# Substitutions in a minibinder against a HIT domain-containing protein

The target is a HIT domain-containing protein.

Target sequence: MTRAEDCIFCNIIERHAPADIVYEDQHSIAFLDIYPLNPGHTLVVSKKHYATLDQMPPEEVGLLFATVAKVMKGVKEAVGADGINIGQSNGKAASQDVFHVHVHIIPRFSQESPGGDIFPNRKKLGKEEMEKLGRKVKSQVRTRS

Starting binder sequence: MTREEAERELKRYPSEEAARKWYARAKNVYERKGPEMSPYNRDYMRDQIEYLKELLEYLEEQR

Here is the predicted structure of the unmutated complex.
């Protein structure tokens, strides 16, 4: 398995660094985020060191997200969350905070402050531009199969 | 650091020796690769090192 000595998640997986581990299986480990957005904020981390999701074999991505679904149910019940955000970032431009694949499970509560729009800069594009983008994306998805 | 805080933190390791090994490892890696770490990873490592330093100083004072 690939590991990086300077990656805190790898050091947790290797049990050098401590964590509040809540679940572990053959492919993934889950532990509380030490800088939580809300109580119960949990990270589900791939045991192999992949920097971004697109570097992971599709089968392993499936296993990771099956674990996410399982852990999410436990987190929701444990903290009495009214909802859950699932988030995963790939690359610096997407504000990826550790370059080791991890999925955030973020509990949400109905009485939170209303400033929670996660997509504040949404906009419309013209119909022609949308059609051109659709064709280009479709072409690139087919090419990479 | 209080005795209760130290006892709670030390329980997170298999032994005091394991805590000392992580401290040494974390310091060495941080000194060599800290500037290359992402901000979150760097902050995490720094916080670990600082808390371990406080723990180990407390334990030394108890000898």
């Amino acid at each position: 398995m690939t590991r990086a000595e300077d990656c805190i998640f790898c050091n947790i997986i290797e049990r050098h660094a401590p964590a509040d581990i809540v679940y572990e299986d053959q492919h993934s480990i889950a532990f509380l985020d030490i800088y939580p957005l809300n109580p119960g904020h949990t990270l589900v981390v791939s045991k192999k060191h992949y920097a971004t999701l697109d570097q992971m074999p599709p089968e392993e991505v499936g296993l990771l997200f099956a674990t996410v679904a399982k852990v999410m149910k436990g987190v929701k019940e444990a903290v009495g969350a009214d909802g859950i955000n699932i988030g995963q970032s790939n690359g610096k431009a997407a504000s990826q905070d550790v370059f080791h694949v991890h999925v955030h499970i973020i509990p949400r509560f109905s009485q939170e402050s209303p400033g929670g729009d996660i997509f504040p800069n949404r906009k419309k594009l013209g119909k022609e531009e949308m059609e051109k983008l659709g064709r280009k994306v479709k072409s690139q998805v087919r090419t990479r199969s | 650091m209080t005795r209760e805080e130290a006892e709670r933190e030390l329980k997170r390791y298999p032994s005091e020796e394991a805590a000392r090994k992580w401290y040494a490892r974390a310091k060495n890696v941080y000194e060599r690769k800290g500037p290359e770490m992402s901000p979150y990873n760097r902050d995490y490592m720094r916080d670990q090192i600082e808390y371990l330093k406080e723990l180990l100083e407390y334990l030394e004072e108890q000898r």

The structures and binding effects described here are computed predictions, so experiments might show something different.

## Tyr13 to Leu, Tyr44 to Phe and Met45 to Trp

Predicted binding is weaker than for the starting design, which remains the reference. In the binder's third helix, Phe44 adds contact with target Ile12, and Trp45 reaches target Asp6 and Cys7, while loop residue Leu13 still meets target Pro18. However, binder Arg32 loses its salt bridge to target Glu5. Extra packing does not guarantee a better design.

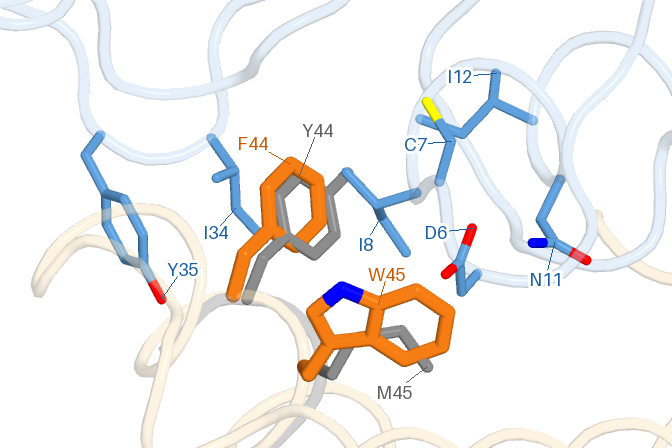
Tyr44 to Phe and Met45 to Trp near target Ile8 and Ile34, with old side chains gray, new ones orange and target residues blue. Only one of the repeated predictions is pictured each time, with dashes for its possible hydrogen bonds; the text goes by what most predictions agree on, which may be fewer bonds.

## Val29 to Leu, Tyr40 to Phe and Tyr44 to Trp

These substitutions are expected to reduce affinity sharply, and no reliable complex emerges. Phe lacks the hydroxyl with which binder Tyr40, in the third helix, can hydrogen-bond to target Asp33. The two larger side chains may also fit poorly.

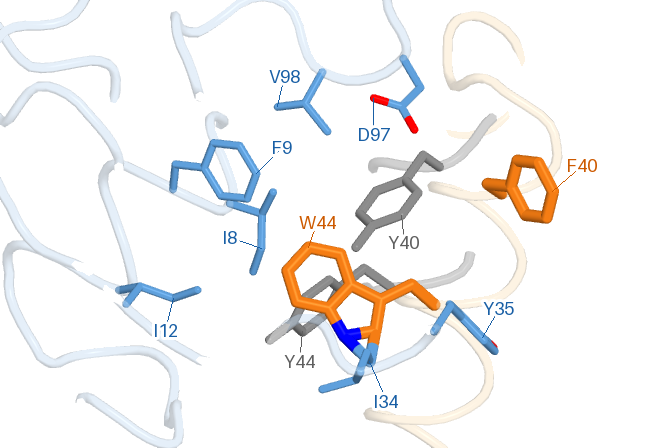
Tyr44 to Trp and Tyr40 to Phe near target Ile34, Tyr35 and Val98.

## Arg25 to Ile and Asn41 to Glu

Predicted binding is about the same, so the reference stays. Binder Ile25, in the second helix, still touches target His16 but cannot hydrogen-bond to target Asn11. Binder Glu41 trades hydrogen bonds to the backbone of target Asp6 and Ile8 for packing against target Val98. The lost bonds seem dispensable, or are offset by new contacts.

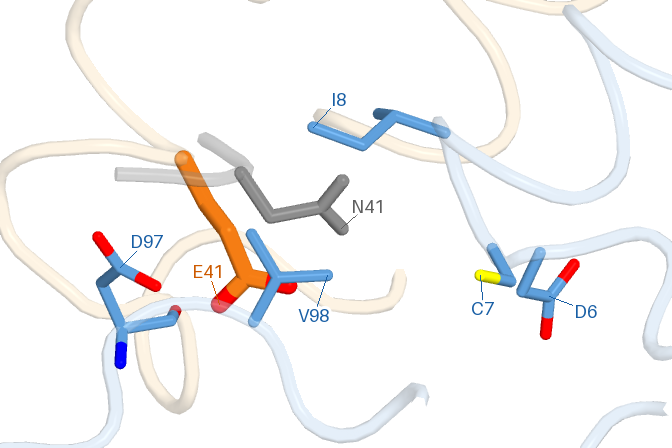
Asn41 to Glu near target Asp6, Ile8 and Val98.

## Arg12 to Lys, Tyr40 to Asp and Asp47 to Glu

This variant has far weaker predicted binding and an uncertain position on the target. Binder positions 12 and 47 keep their charges, so suspicion falls on Asp40, which removes a ring and would put negative charge near target Asp33 and Asp97.

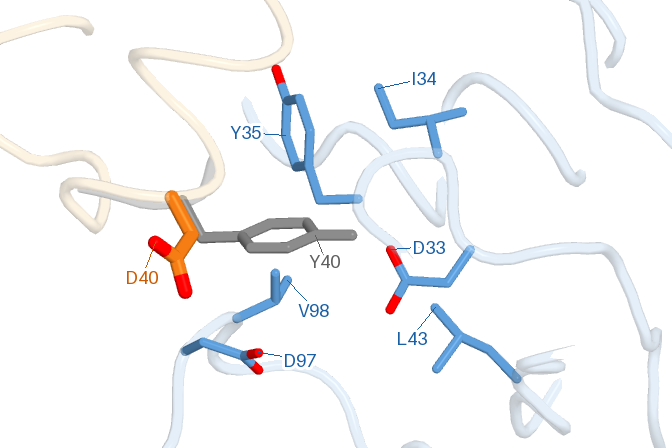
Tyr40 to Asp, overlaid on the reference pose near target Asp33 and Asp97.

## Tyr13 to Phe, Tyr40 to Phe and Tyr44 to Arg

Modelled affinity drops steeply, leaving no trustworthy structure. In the reference, binder Tyr44 lies against target Ile8 and Ile34, a greasy surface that probably suits charged Arg poorly. The missing hydroxyl at binder position 40 may add to the cost.

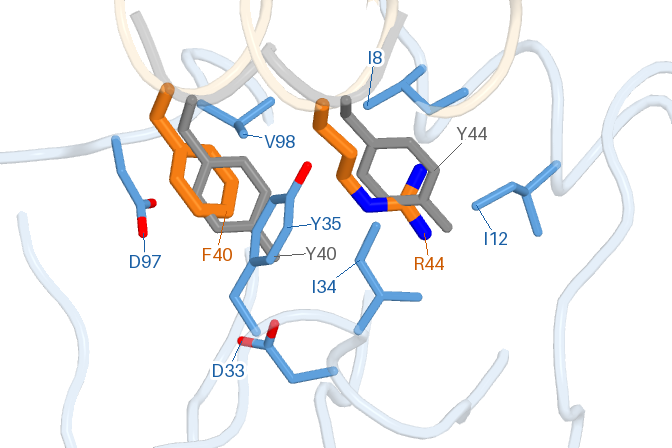
Tyr40 to Phe and Tyr44 to Arg, overlaid on the reference pose near target Ile8, Asp33 and Ile34.

## Arg12 to Lys, Trp22 to Asn and Lys33 to Asn

Binding is predicted to be much weaker, with no dependable pose. Binder Trp22, in the second helix, covers target Ile8, Asn11, His16 and Ala17, an area small, polar Asn is unlikely to span. Neutral Asn33 also cannot keep the salt bridge to target Glu5.

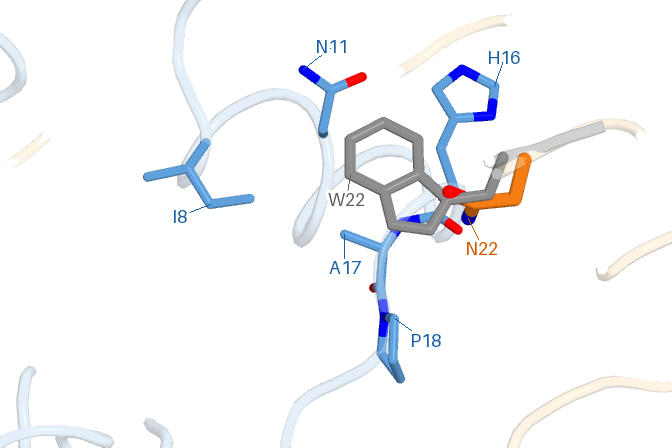
Trp22 to Asn, overlaid on the reference pose near target Asn11 and His16.

## Arg25 to Pro, Lys33 to Gly and Tyr44 to Gln

A large loss of affinity is expected, and the binder's placement is unresolved. Pro and Gly both tend to destabilize helices, so the binder's second helix may suffer. Gln44 also offers no ring to target Ile8 and Ile34.

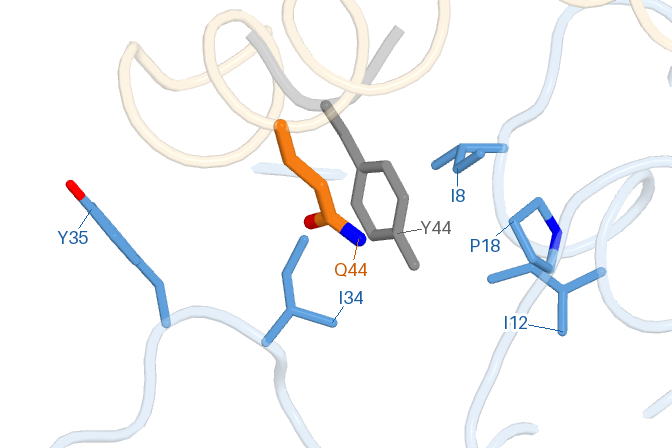
Tyr44 to Gln near target Ile8 and Ile34.

## Lys33 to Tyr, Asn41 to Tyr and Tyr44 to Trp

Predicted binding is far weaker, and the new contacts cannot be read reliably. Binder Asn41 sits close to the target backbone at Asp6 and Ile8, so a ring there, a helical turn from an enlarged residue 44, may crowd the interface.

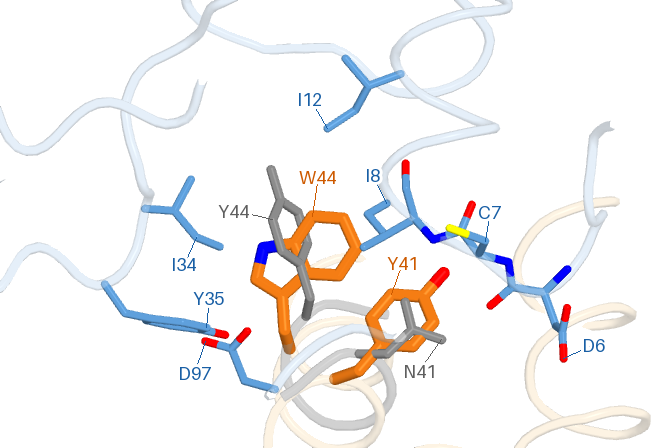
Asn41 to Tyr and Tyr44 to Trp, overlaid on the reference pose near target Asp6, Ile8 and Ile34.

## Trp22 to Arg, Tyr44 to Lys and Gln48 to Lys

Together these are expected to reduce affinity greatly, and no convincing complex forms. Binder Trp22 and Tyr44 both rest on target Ile8, where flexible, charged replacements would probably be costly to bury.

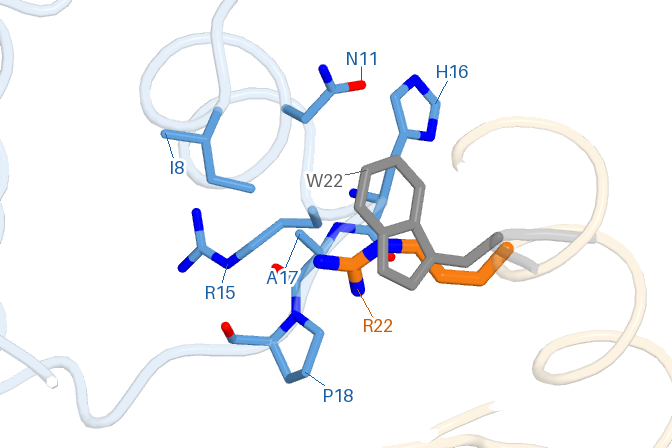
Trp22 to Arg, overlaid on the reference pose near target Ile8, Arg15 and His16.

## Ser38 to Gly and Met45 to Trp

Predicted binding is stronger, and this variant becomes the reference. Binder Trp45 extends from target Ile8 onto Asp6 and Cys7. In the binder's loop, Gly38 gives up the serine's hydrogen bond to target Asp97, while binder Tyr40 and Asn41 gain backbone hydrogen bonds to that residue. Glycine may let the start of the third helix settle differently. Trp45 also appeared in the first variant, which fared worse, so its broader packing cannot simply take the credit.

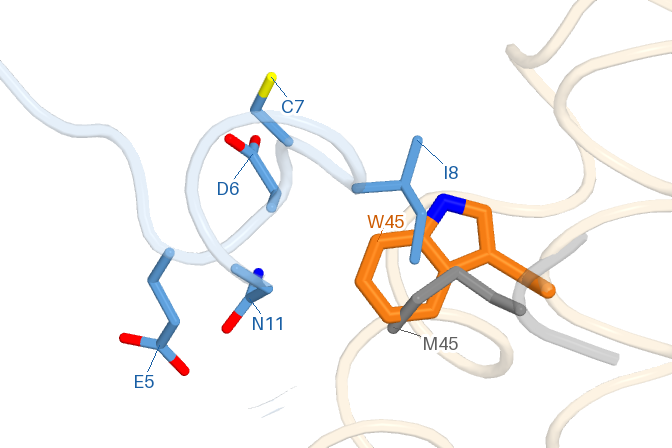
Met45 to Trp near target Asp6, Cys7 and Ile8.

## Arg25 to Asn and Gly38 to Asp

Computed affinity falls a long way, with no well-defined pose. Binder Asp38 could repel target Asp97 or restrict the loop. Shortening binder Arg25 may cost contacts with target Asn11 and His16, although an earlier variant tolerated Ile there.

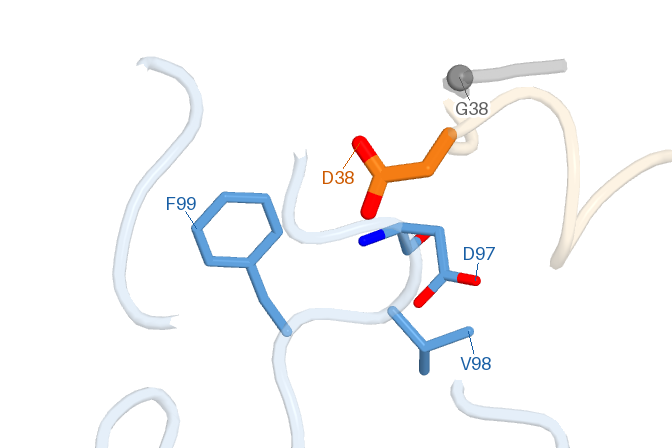
Gly38 to Asp near target Asp97, Val98 and Phe99.

## Arg12 to Ile, Asn41 to Tyr and Tyr44 to His

This combination is predicted to bind much more weakly, and its geometry is uncertain. Ile12 cannot keep the salt bridge from the binder's first helix to target Asp20. Binder Tyr41 may crowd target Asp97 and Val98, and His44 is a more polar partner for the target's isoleucines.

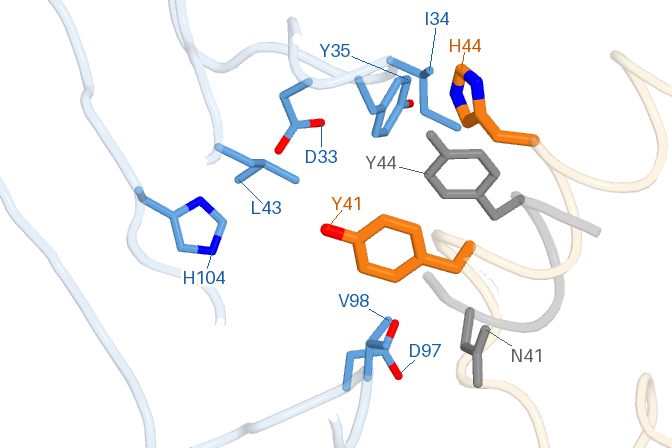
Asn41 to Tyr and Tyr44 to His near target Ile34, Asp97 and Val98.

## Asp43 to Asn and Tyr51 to Leu

The pair is expected to enhance affinity, and both substitutions join the reference. Binder Asn43 keeps the same packing and backbone hydrogen bond with target Tyr35, and position 51 makes no persistent contact before or after. The contacts do not explain the gain, though removing a negative charge may help against this acidic site.

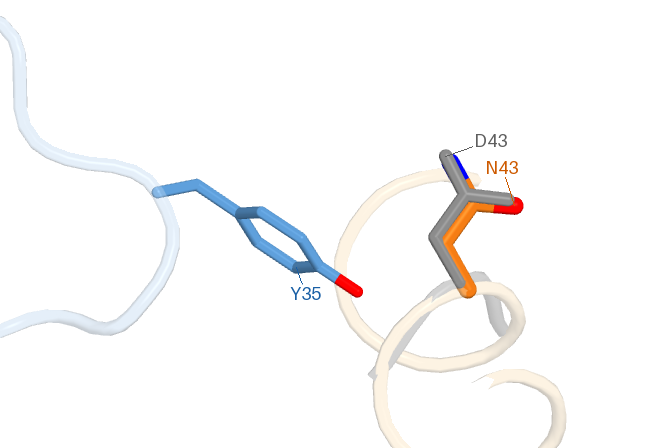
Asp43 to Asn beside target Tyr35.

## Ala19 to Leu, Lys21 to Arg and Asn41 to Thr

Predicted binding strengthens, and all three substitutions are carried forward. Binder Thr41 keeps its backbone hydrogen bond to target Asp97, adds bonds to that residue's side chain and backbone, and touches target Ile8. With both a hydroxyl and a methyl group, Thr seems suited to this mixed surface. Meanwhile, binder Trp45 withdraws from target Asp6 and Cys7. Binder Leu19 and Arg21 make no lasting target contact, but could contribute through the second helix's stability.

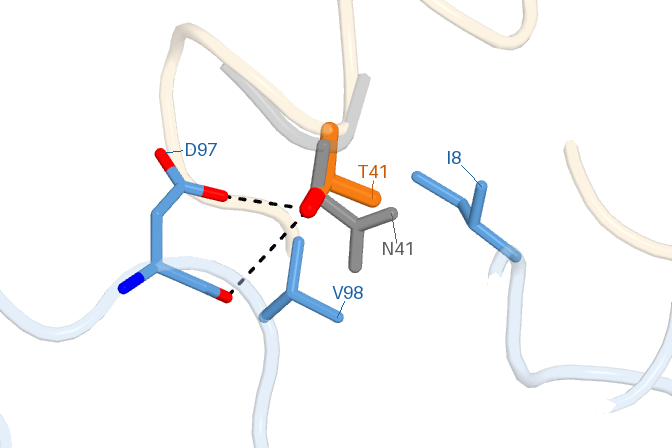
Asn41 to Thr near target Ile8, Asp97 and Val98.

## Lys33 to Asn, Tyr40 to Trp and Tyr44 to Phe

Modelled binding is far weaker. Binder Trp40 retains much of the packing but loses the hydrogen bond to target Asp33, and binder residues 43 and 44 lose their backbone bonds to target Tyr35. A new hydrogen bond from binder Asn33 to target Asp6 apparently cannot compensate. Aromatic character alone seems insufficient in the third helix.

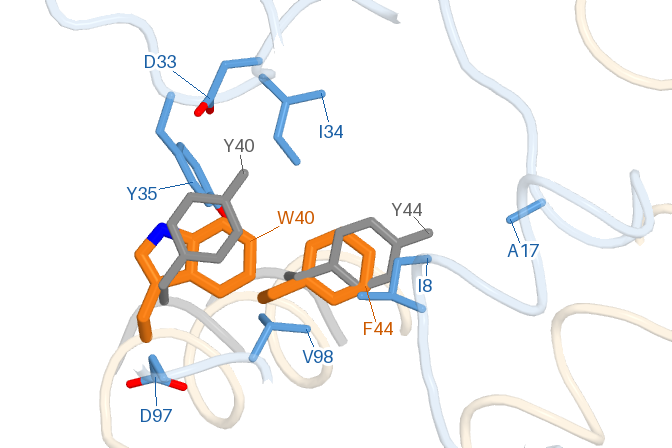
Tyr40 to Trp and Tyr44 to Phe near target Asp33, Ile34 and Tyr35.

## Arg12 to Leu and Trp22 to Asn

Expected affinity is greatly reduced, and the binder finds no clear position. It gives up both the charge that pairs with target Asp20 and the ring covering target Asn11, His16 and Ala17. Either loss could be responsible.

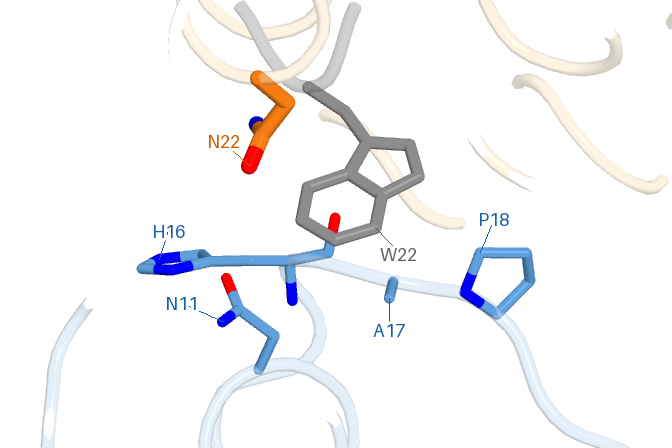
Trp22 to Asn near target Asn11, His16 and Ala17.

## Arg25 to Thr and Asn43 to Arg

Predicted binding is essentially unchanged, and the reference is kept. Binder Thr25 still touches target Glu5 but no longer reaches target Asn11 or His16. Binder Arg43 preserves the packing and hydrogen bond with target Tyr35, plausibly because that bond uses the binder's backbone.

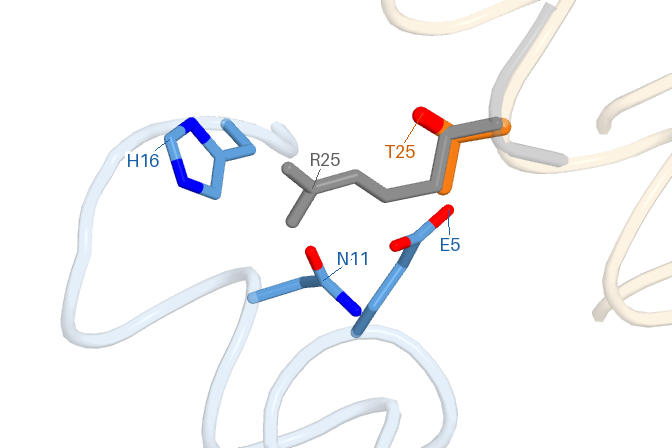
Arg25 to Thr near target Glu5, Asn11 and His16.

## Tyr40 to Arg and Trp45 to Glu

These substitutions are expected to reduce affinity severely. Binder Arg40 forms a salt bridge with target Asp33 but loses contact with target Tyr35, Asp97 and Val98. Binder Glu45 only grazes target Ile8 and the like-charged Asp6. The charge pair appears a poor exchange for the rings' packing.

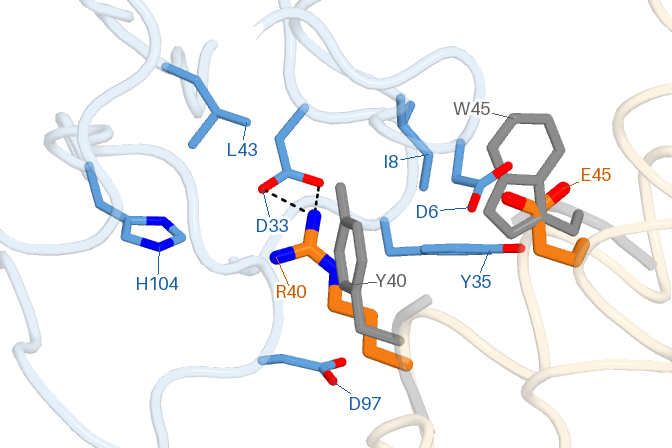
Tyr40 to Arg and Trp45 to Glu near target Asp6, Ile8 and Asp33.

## The resulting design and what the target favors

The best design combines Ala19 to Leu, Lys21 to Arg, Ser38 to Gly, Asn41 to Thr, Asp43 to Asn, Met45 to Trp and Tyr51 to Leu. Its predicted binding is far stronger than the starting design's, and its interface is modelled with confidence.

Final binder sequence: MTREEAERELKRYPSEEALRRWYARAKNVYERKGPEMGPYTRNYWRDQIELLKELLEYLEEQR

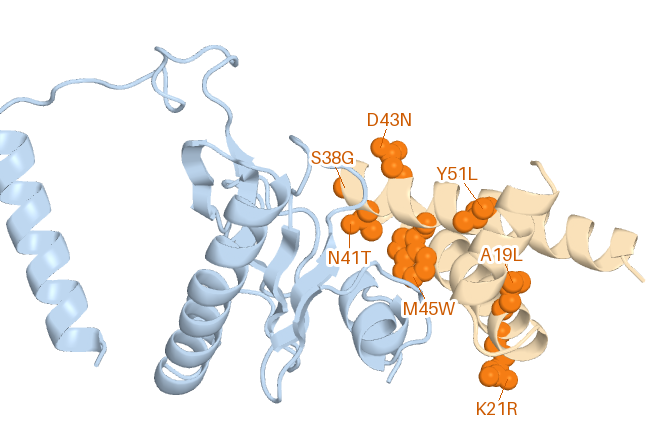
The final complex, with the target pale blue, the binder pale orange and side chains that differ from the start as orange spheres.

The predictions favor an aromatic core on the binder: Tyr40 bonding to target Asp33 while packing against Tyr35 and Val98, Tyr44 on target Ile8 and Ile34, and Trp22 over target Asn11, His16 and Ala17. Binder Trp45 adds packing on target Ile8, and Arg12 supplies a positive partner for target Asp20. Because substitutions always came in groups, each residue's importance is an inference.

Near target Asp97, the predictions favor compact binder residues, Gly38 and Thr41, while binder positions 25 and 43 accept more variety. They disfavor replacing the core rings, even with other aromatics, as well as a bulky ring at binder position 41, acidic side chains facing the target's aspartates, and helix-breaking residues in the binder's second helix.